# Reading a Nanobody Interface on a Helix-Turn-Helix Regulator

## The target and its site

The target was a helix-turn-helix transcriptional regulator from the Terrabacteria group, a member of a family best known for binding DNA. The chain studied may be a single domain of the full protein.

Target sequence: MTNSKQINIYNVIGKNIKKYRKEKGFTQRKLAETLLLSESFIAKLESDTYQTISIDTLEQIAIFLNVDITNFFDKSIVEEKKELVMS

The site combined greasy and charged surface. F26, L35, L36, I63, F64 and L65 offered hydrophobic contact, with F26 and L36 in loops and the others on helices. Around them lay basic K24, R29 and K30, acidic E23 and E33, and polar T34, Q60 and N66.

The binder was a nanobody, a single antibody domain that binds mainly through three loops, CDR1, CDR2 and CDR3. Residues are numbered sequentially along each chain, not by an antibody scheme.

Starting nanobody: QVQLVESGGGLVQAGGSLRLSCAASGNFKNVVYAGWYRQTPGSQRELVATILNPNRGGAGNTNYVDSVKGRFTISGDNAKNTVYLQMSSLKPEDTAVYYCNLVTADSESGKLQDYWGQGTQVTVSS

Modelled complex:
Amino acid sequence: MTNSKQINIYNVIGKNIKKYRKEKGFTQRKLAETLLLSESFIAKLESDTYQTISIDTLEQIAIFLNVDITNFFDKSIVEEKKELVMS
Amino acid sequence: QVQLVESGGGLVQAGGSLRLSCAASGNFKNVVYAGWYRQTPGSQRELVATILNPNRGGAGNTNYVDSVKGRFTISGDNAKNTVYLQMSSLKPEDTAVYYCNLVTADSESGKLQDYWGQGTQVTVSS
């Protein structure tokens, strides 16, 4: 019996996209417009809902945000947060 | 600081052609995205065409809204840091103010910077 939570890869991708989009200073609307995607698609992709994305679309997002596509697969973005003691 | 210089708009008869240019000046080196947008009075600004990594050339990184596919072509000129919109088979509904948008990656900080032109009028008479 396991008590582990399965990691949804699309939630990993979406949360990393959100991280880098915000670091680069762009809104969901700007990201969607630049790639001819709907703002609703970006919002769902970045949320906890289930939203798939093609590799081609993911590559276009990586190019626009000027990040390596492999950064979107960093699972630490969805690992359980522990409240960190600030040193 | 990067400045955008737009040119190429004007009055043209339906069926005609125009080429819009958007030249970046200043410290601009690394364009990662360019887009052409258009706006008519009373409407929201509409995306028309996009190109990713225009300074690298090559096909496959362009997108167009359906209403302009086959008539408009976006392209980049690596040597001039300039993005073009070639408009052919123009229709009266293409009448709008056209805006250029560039996003650059700052070579020192890596930060992305978003630049907009002031717009150029395209008027297509029937």
């Amino acid at each position: 019996m396991t008590n582990s939570k399965q990691i949804n890869i699309y939630n990993v991708i979406g949360k990393n996209i959100k991280k880098y989009r915000k670091e680069k200073g762009f809104t969901q609307r700007k990201l969607a417009e630049t790639l001819l995607l709907s703002e609703s698609f970006i919002a769902k992709l970045e949320s906890d809902t289930y939203q798939t994305i093609s590799i081609d679309t993911l590559e276009q997002i990586a190019i626009f945000l000027n990040v390596d596509i492999t950064n979107f697969f960093d699972k630490s973005i969805v690992e359980e947060k522990k409240e960190l003691v600030m040193s | 600081q990067v400045q955008l210089v737009e040119s190429g708009g004007g009055l043209v008869q339906a069926g005609g052609s125009l080429r819009l240019s958007c030249a970046a000046s200043g410290n601009f080196k690394n364009v990662v995205y360019a887009g052409w947008y258009r706006q008519t009075p009373g409407s929201q600004r509409e995306l028309v065409a996009t190109i990713l990594n225009p300074n690298r050339g090559g096909a496959g990184n362009t997108n167009y809204v359906d209403s302009v596919k086959g008539r408009f072509t976006i392209s980049g000129d690596n040597a001039k840091n300039t993005v073009y919109l070639q408009m052919s088979s123009l229709k009266p509904e293409d009448t709008a103010v056209y805006y250029c948008n560039l996003v650059t990656a700052d070579s020192e900080s890596g930060k992305l910077q978003d630049y907009w032109g002031q717009g150029t009028q395209v008027t297509v008479s029937s």

In the starting model, V32 and Y33 of CDR1 lay against the target's N66, T34 and F64. L52 of CDR2 sat among L35, Q60, I63 and F64. In CDR3, L112 reached K24, F26 and L65, while D114 rested on F26. Framework residue L47 covered E33 and L36.

Structures and binding effects in these notes were all calculated, not measured. Each design was compared with the baseline, the best design up to that point, and the starting nanobody was the first baseline. The changes come before the result each time, so that the outcome can be guessed.

## CDR1, with CDR3 alongside

Design 1 carried one change, Y33->M in CDR1. The tyrosine had packed against the target's T34 and F64. Predicted affinity decreased, and the baseline stayed as it was. The model did not place M33 reliably, so the contacts offered no explanation.

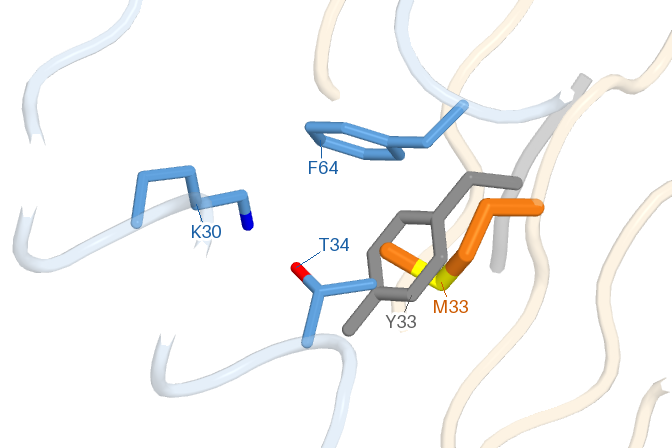
Close-up of Y33->M, old side chain gray and new one orange, with target residues K30, T34 and F64 in blue. Here and below, any dashes link polar atoms that lie close in one sampled model; the discussion ignores those that don't recur across predictions.

Design 2 combined V32->M/G110->E/L112->F. V32 had packed on N66, G110 in CDR3 had only grazed K24, and L112 had covered K24, F26 and L65. Together the changes were predicted to impair binding, and the baseline was kept. An acidic residue near K24 might have looked attractive on charge alone, but none of the three new side chains was placed with confidence, and the loss could not be assigned to any one of them.

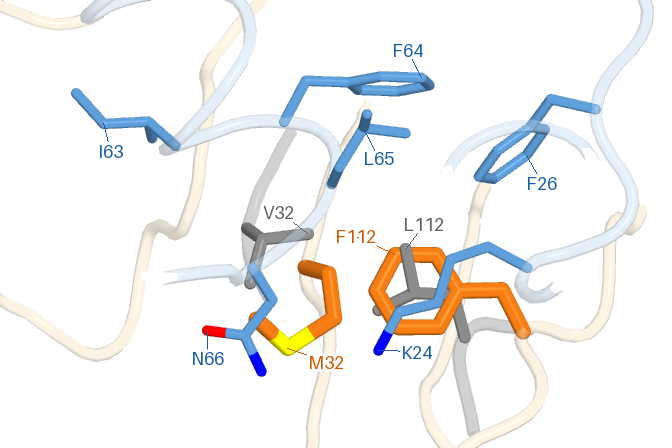
Close-up of L112->F and V32->M, with target residues K24, F26, I63, F64, L65 and N66.

Design 3 paired Y33->I with D114->I. The first replaced the tyrosine beside T34 and F64, the second the CDR3 aspartate resting on F26. Predicted affinity fell, so neither change was carried forward. The new contacts were uncertain. One plausible factor was the loss of a negative charge at 114, in a neighborhood that included the target's basic K30.

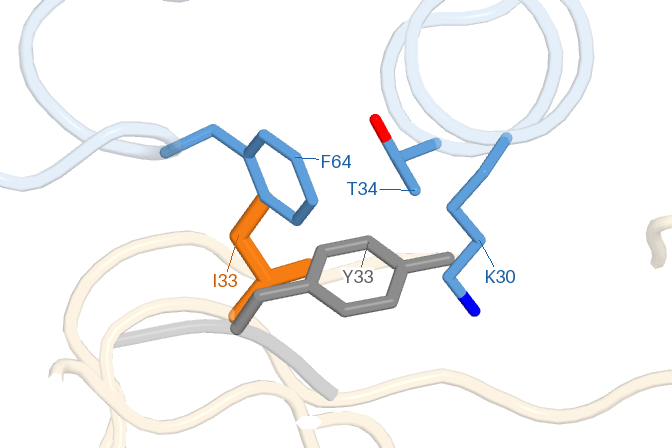
Close-up of Y33->I, the variant laid onto the earlier design's pose, with target residues K30, T34 and F64.

## CDR2 and CDR3 across the site

Design 4 carried T50->R/G110->S/D114->K. T50, in CDR2, had made only slight contact with E33 and T34, G110 had brushed K24, and D114 had packed on F26. This combination was also predicted to impair binding, and the baseline stood. No dependable contacts could be read from the model. Lysine at 114 reversed the charge there, which probably suited a site containing K24, R29 and K30 poorly.

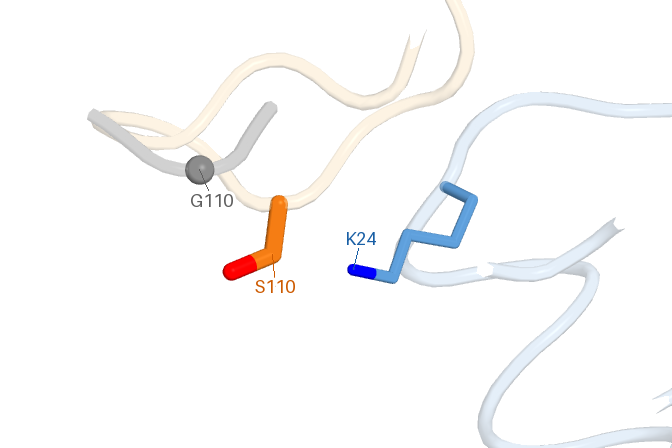
Close-up of G110->S, the variant laid onto the earlier design's pose, with target residue K24.

Design 5 joined L52->V to L112->D. L52 had been the main greasy contact of CDR2, touching L35, Q60, I63 and F64, and L112 had packed on K24, F26 and L65. Predicted affinity decreased, and the baseline remained. The new poses were unreliable, but valine is smaller than leucine and may have covered less of the hydrophobic surface.

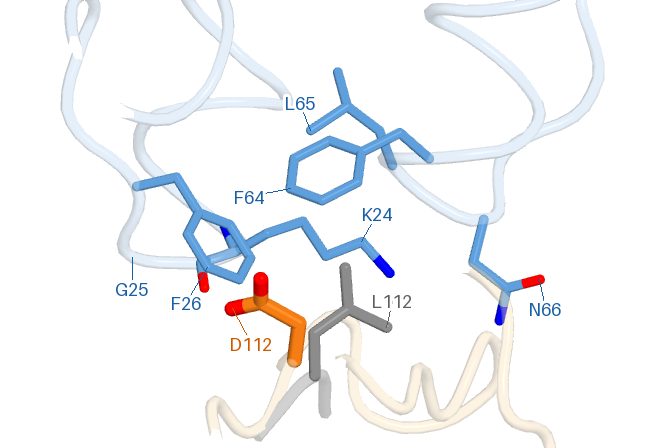
Close-up of L112->D, the variant laid onto the earlier design's pose, with target residues K24, G25, F26, F64, L65 and N66.

Design 6 returned to position 52 with L52->A, alongside D114->G. The old residues were the same leucine among L35, Q60, I63 and F64, and the same aspartate on F26. The pair was predicted to impair binding and was not adopted. Again the pose was uncertain. Alanine offers even less greasy surface than valine, so the size argument still applied, though the change at 114 could have contributed.

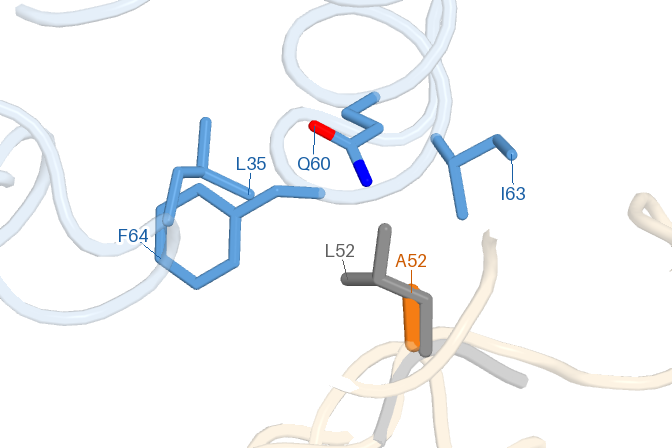
Close-up of L52->A, the variant laid onto the earlier design's pose, with target residues L35, Q60, I63 and F64.

Design 7 combined N53->P in CDR2 with L112->N in CDR3. N53 had come only marginally close to I63, whereas L112 had held its place over K24, F26 and L65. The outcome was a predicted loss of affinity, and the baseline was unchanged. With no trustworthy view of either new residue, the best guess was that polar asparagine matched greasy F26 and L65 less well than leucine had.

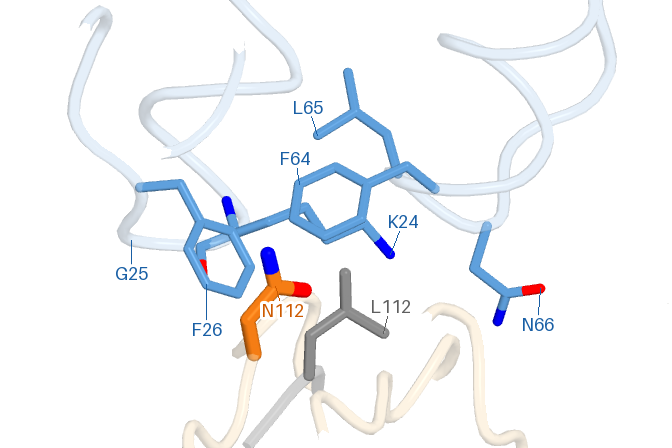
Close-up of L112->N, the variant laid onto the earlier design's pose, with target residues K24, G25, F26, F64, L65 and N66.

Design 8 made two changes, Y33->S in CDR1 and L112->P in CDR3. Tyrosine had packed on T34 and F64, and leucine on K24, F26 and L65. Predicted affinity increased, and this design became the new baseline. S33 made only light contact with T34 and F64, while P112 packed on G25 and F26. Nearby, V32 shifted from N66 to F64, Y37 packed on E33 and L47 gained T34, although L52 lost F64. The smaller serine may have let these neighbors settle closer, but the two changes were not separated.

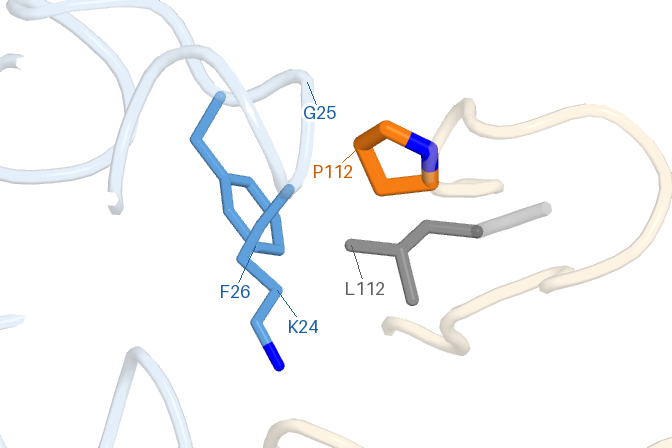
Close-up of L112->P, the old binder laid onto the new pose, with target residues K24, G25 and F26.

Design 9 built on that baseline with G58->Y/G110->N/D114->E. G58, in CDR2, had no lasting contact with the target, and G110 skimmed K24 and G25. D114 now formed a salt bridge with K30. The trio was predicted to improve binding and was carried forward. Y58 packed on I63, N110 stayed at the margin near E23, K24 and G25, and E114 preserved the salt bridge. S33 and L52 both gained packing on F64. The likeliest contributor was the new aromatic surface over I63, though this design alone could not prove it.

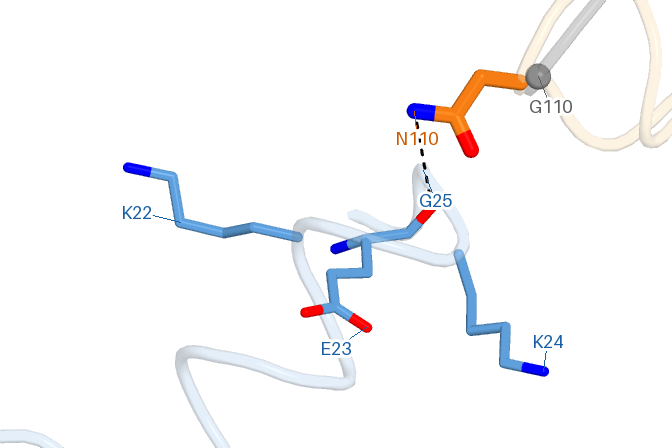
Close-up of G110->N, with target residues K22, E23, K24 and G25.

Design 10 tested P112->I/E114->Y in CDR3. The proline had packed on G25 and F26, and the glutamate had bridged to K30. Predicted affinity dropped sharply, and the baseline was retained. Neither new side chain was confidently placed. Tyrosine is uncharged at ordinary pH and cannot replace glutamate's salt bridge, which probably accounted for part of the loss.

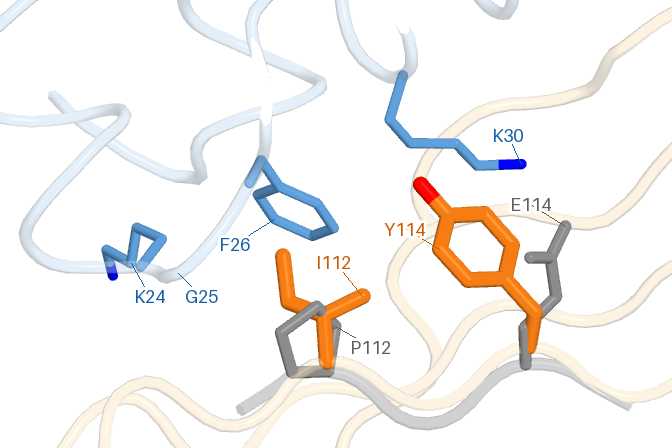
Close-up of P112->I and E114->Y, the variant laid onto the earlier design's pose, with target residues K24, G25, F26 and K30.

Design 11 isolated one position with Y58->T. The tyrosine had packed on I63. The change was predicted to impair binding, so Y58 stayed. T58 made no stable contact with the target, and S33 and L52 both lost their packing on F64. Threonine is smaller and lacks the aromatic ring, a reasonable explanation for the lost contact. Because nothing else had changed, this result supported a useful role for Y58 itself.

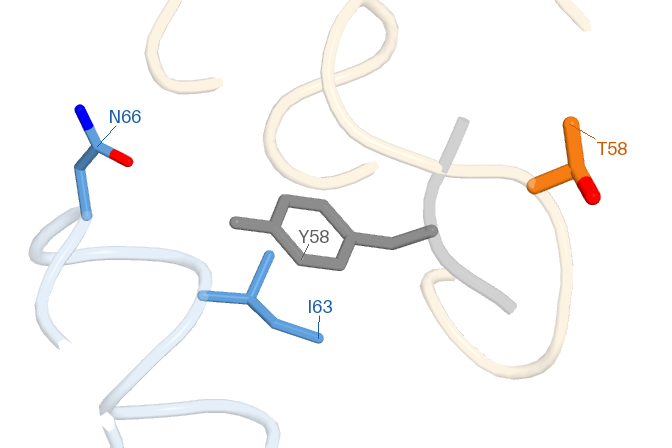
Close-up of Y58->T, with target residues I63 and N66.

Design 12 carried N53->L in CDR2 and N110->S in CDR3. In the baseline, N53 hydrogen-bonded to the backbone of I63 and to N66, while N110 lay loosely beside E23, K24 and G25. Predicted affinity decreased by a large margin, and the baseline was kept. Neither L53 nor S110 held a steady contact. L52 gained I63, Y58 gained E59 and N63 gained L36, but N61 lost I63 and the backbone hydrogen bond from T62 to Q60 disappeared. Leucine's side chain cannot hydrogen-bond, which may explain much of the drop, although N110->S could have added to it.

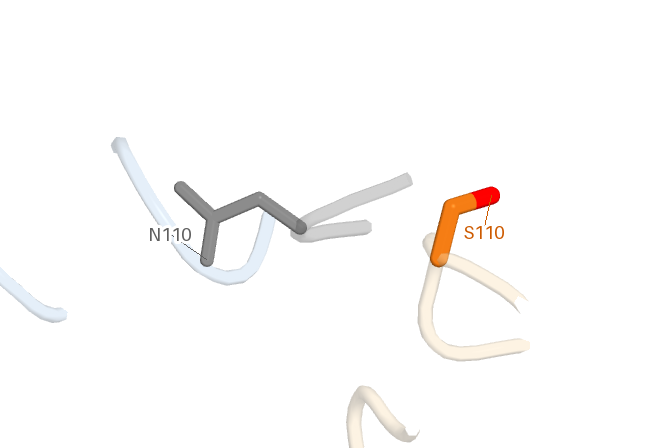
Close-up of N110->S, the old binder laid onto the new pose, with no target residue close enough to be drawn.

## CDR1 beside F26 and F64

Design 13 combined V32->N in CDR1 with G57->N in CDR2. V32 had packed on F26 and F64, and G57 had no lasting target contact. The pair was predicted to improve binding by a wide margin and became the new baseline. N32 kept the packing on both phenylalanines and added a hydrogen bond to the backbone of F64. N57, like the glycine before it, touched nothing steadily. L52 and N53 gained packing on I63, and N63 on L36. The added polar contact at 32 was the clearest candidate for the gain, but N57 was never tested separately.

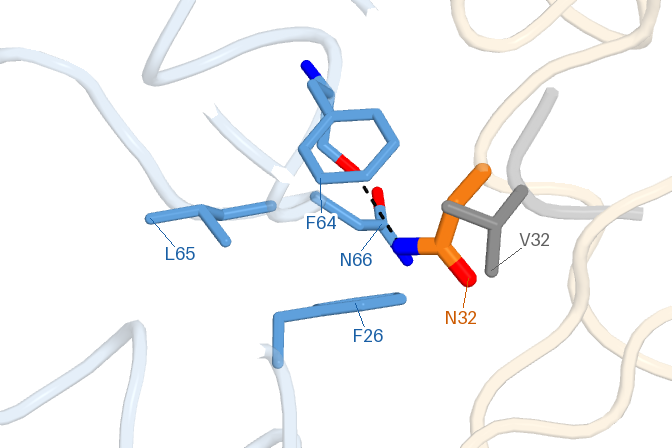
Close-up of V32->N, with target residues F26, F64, L65 and N66.

Design 14 brought together Y58->F and E114->T. Y58 packed on I63, and E114 held its salt bridge with K30. Predicted affinity went down, and the baseline was left alone. F58 still packed on I63, but T114 made only faint contact with K30. Y37 also lost its hydrogen bond to E33, and N63 its packing on L35 and L36. The missing charge at 114 was a likely reason, since the contact at 58 survived.

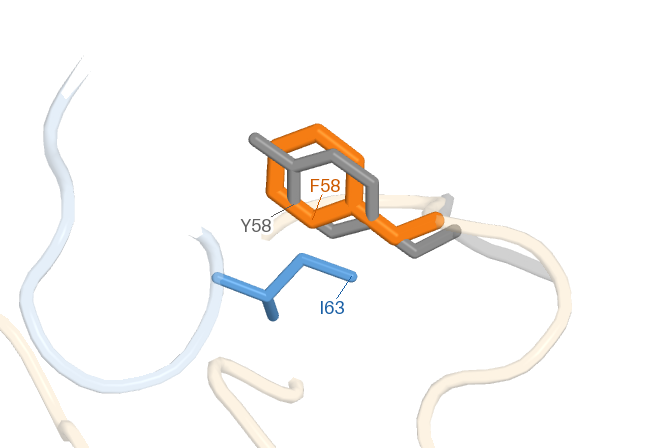
Close-up of Y58->F, with target residue I63.

Design 15 changed adjacent CDR1 residues, N32->D/S33->P. N32 had packed on F26 and F64 and hydrogen-bonded to the backbone of F64, and S33 had packed on F64. The result was a severe predicted loss of affinity, and both changes were dropped. P33 actually touched more of the target, packing on F26, T34 and F64, but D32 lost all steady contact. Y37 lost its hydrogen bond and packing with E33, and N53 its hydrogen bond to the backbone of I63. A negative charge probably suited the greasy ground between F26 and F64 poorly.

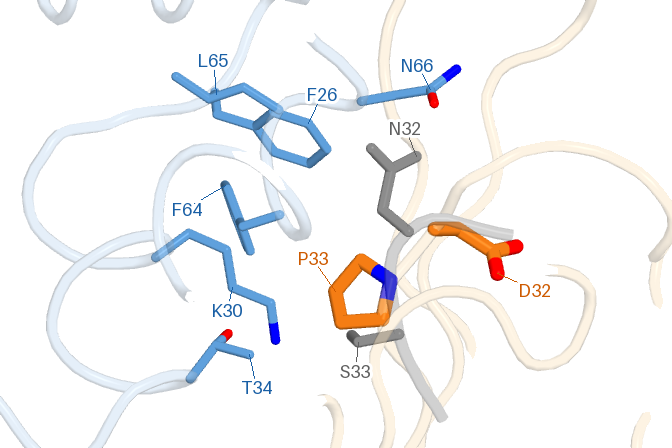
Close-up of S33->P and N32->D, with target residues F26, K30, T34, F64, L65 and N66.

## CDR2 near T34, CDR3 near F26

Design 16 carried a single CDR2 change, T50->N. The threonine had hydrogen-bonded to the backbone of T34. The change was predicted to improve binding, and N50 entered the baseline. Asparagine made the same hydrogen bond. L47 gained packing on T34, but N63 lost L35 and L36, and V103 lost K30. This mixed exchange did not clearly explain the gain.

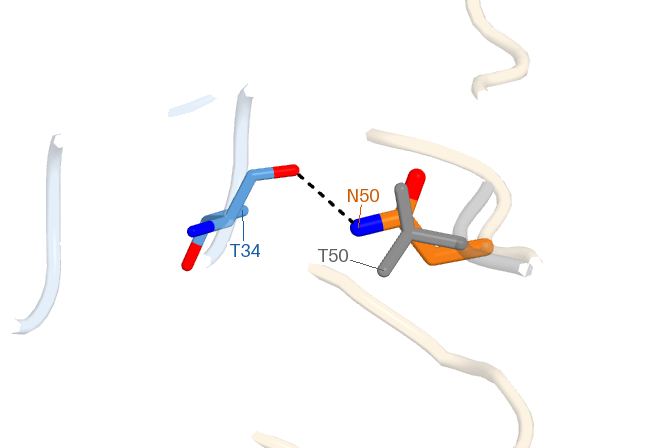
Close-up of T50->N, with target residue T34.

Design 17 returned to CDR3 with P112->W/E114->Y. P112 had packed on G25 and F26, and E114 had bridged to K30. Predicted affinity fell heavily, and the baseline held. W112 still packed on F26 but lost G25, while Y114 found no steady contact. As in design 10, losing the charge opposite K30 was a probable cause, though the change at 112 could not be excluded.

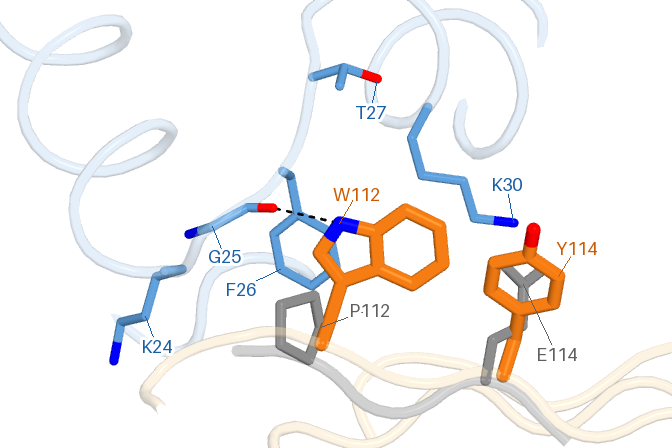
Close-up of P112->W and E114->Y, with target residues K24, G25, F26, T27 and K30.

## The finished interface

Design 16 was the overall best, with predicted binding far stronger than that of the starting nanobody. It differed from the start by V32->N/Y33->S/T50->N/G57->N/G58->Y/G110->N/L112->P/D114->E.

Final sequence: QVQLVESGGGLVQAGGSLRLSCAASGNFKNVNSAGWYRQTPGSQRELVANILNPNRNYAGNTNYVDSVKGRFTISGDNAKNTVYLQMSSLKPEDTAVYYCNLVTADSESNKPQEYWGQGTQVTVSS

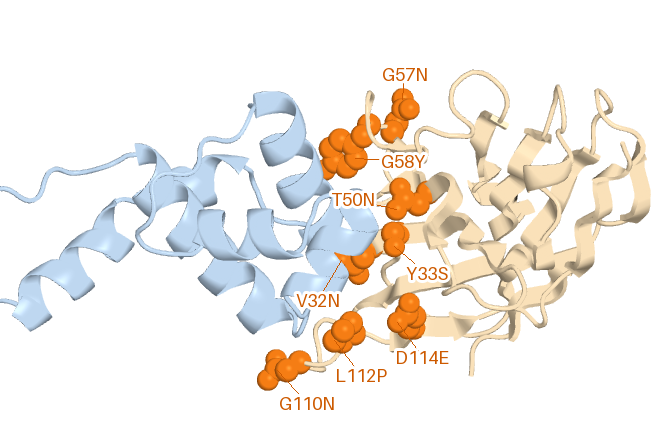
The whole final complex, target pale blue and binder pale orange, with the side chains that differ from the start as orange spheres.

## What this target wants from a binder

The predictions favored a greasy center ringed by specific polar contacts. In CDR2, they favored leucine at 52, among the target's L35, Q60, I63 and F64. Valine and alanine both accompanied losses, though never alone. Position 58 favored an aromatic residue over I63: tyrosine was better than threonine in a direct test, while phenylalanine kept the contact but was tried only alongside a change at 114. Asparagine at 53 was worth keeping for its hydrogen bonds to I63's backbone and to N66. At 50, asparagine was favored over threonine, for reasons the contacts left open.

In CDR1, asparagine at 32 suited the space beside F26 and F64, where it could pack and also hydrogen-bond. Aspartate there came with a large predicted loss, shared with S33->P. Serine at 33 was part of a successful pair, while methionine alone and isoleucine in combination did worse than the original tyrosine.

In CDR3, the predictions favored an acidic residue at 114, facing K30. Every uncharged or basic replacement accompanied a loss, although each came with other changes. Proline at 112 fitted against G25 and F26, and none of the other replacements tried there was part of an improvement, but its own contribution was never isolated. Position 110 stayed at the edge of the interface, so its preference for asparagine remained tentative.

The main things to avoid, on these predictions, were trimming the greasy contact at 52, removing the aromatic ring at 58, and giving up the negative charge opposite K30. Design 15 added a caution: new packing at one residue did not make up for contacts lost around it.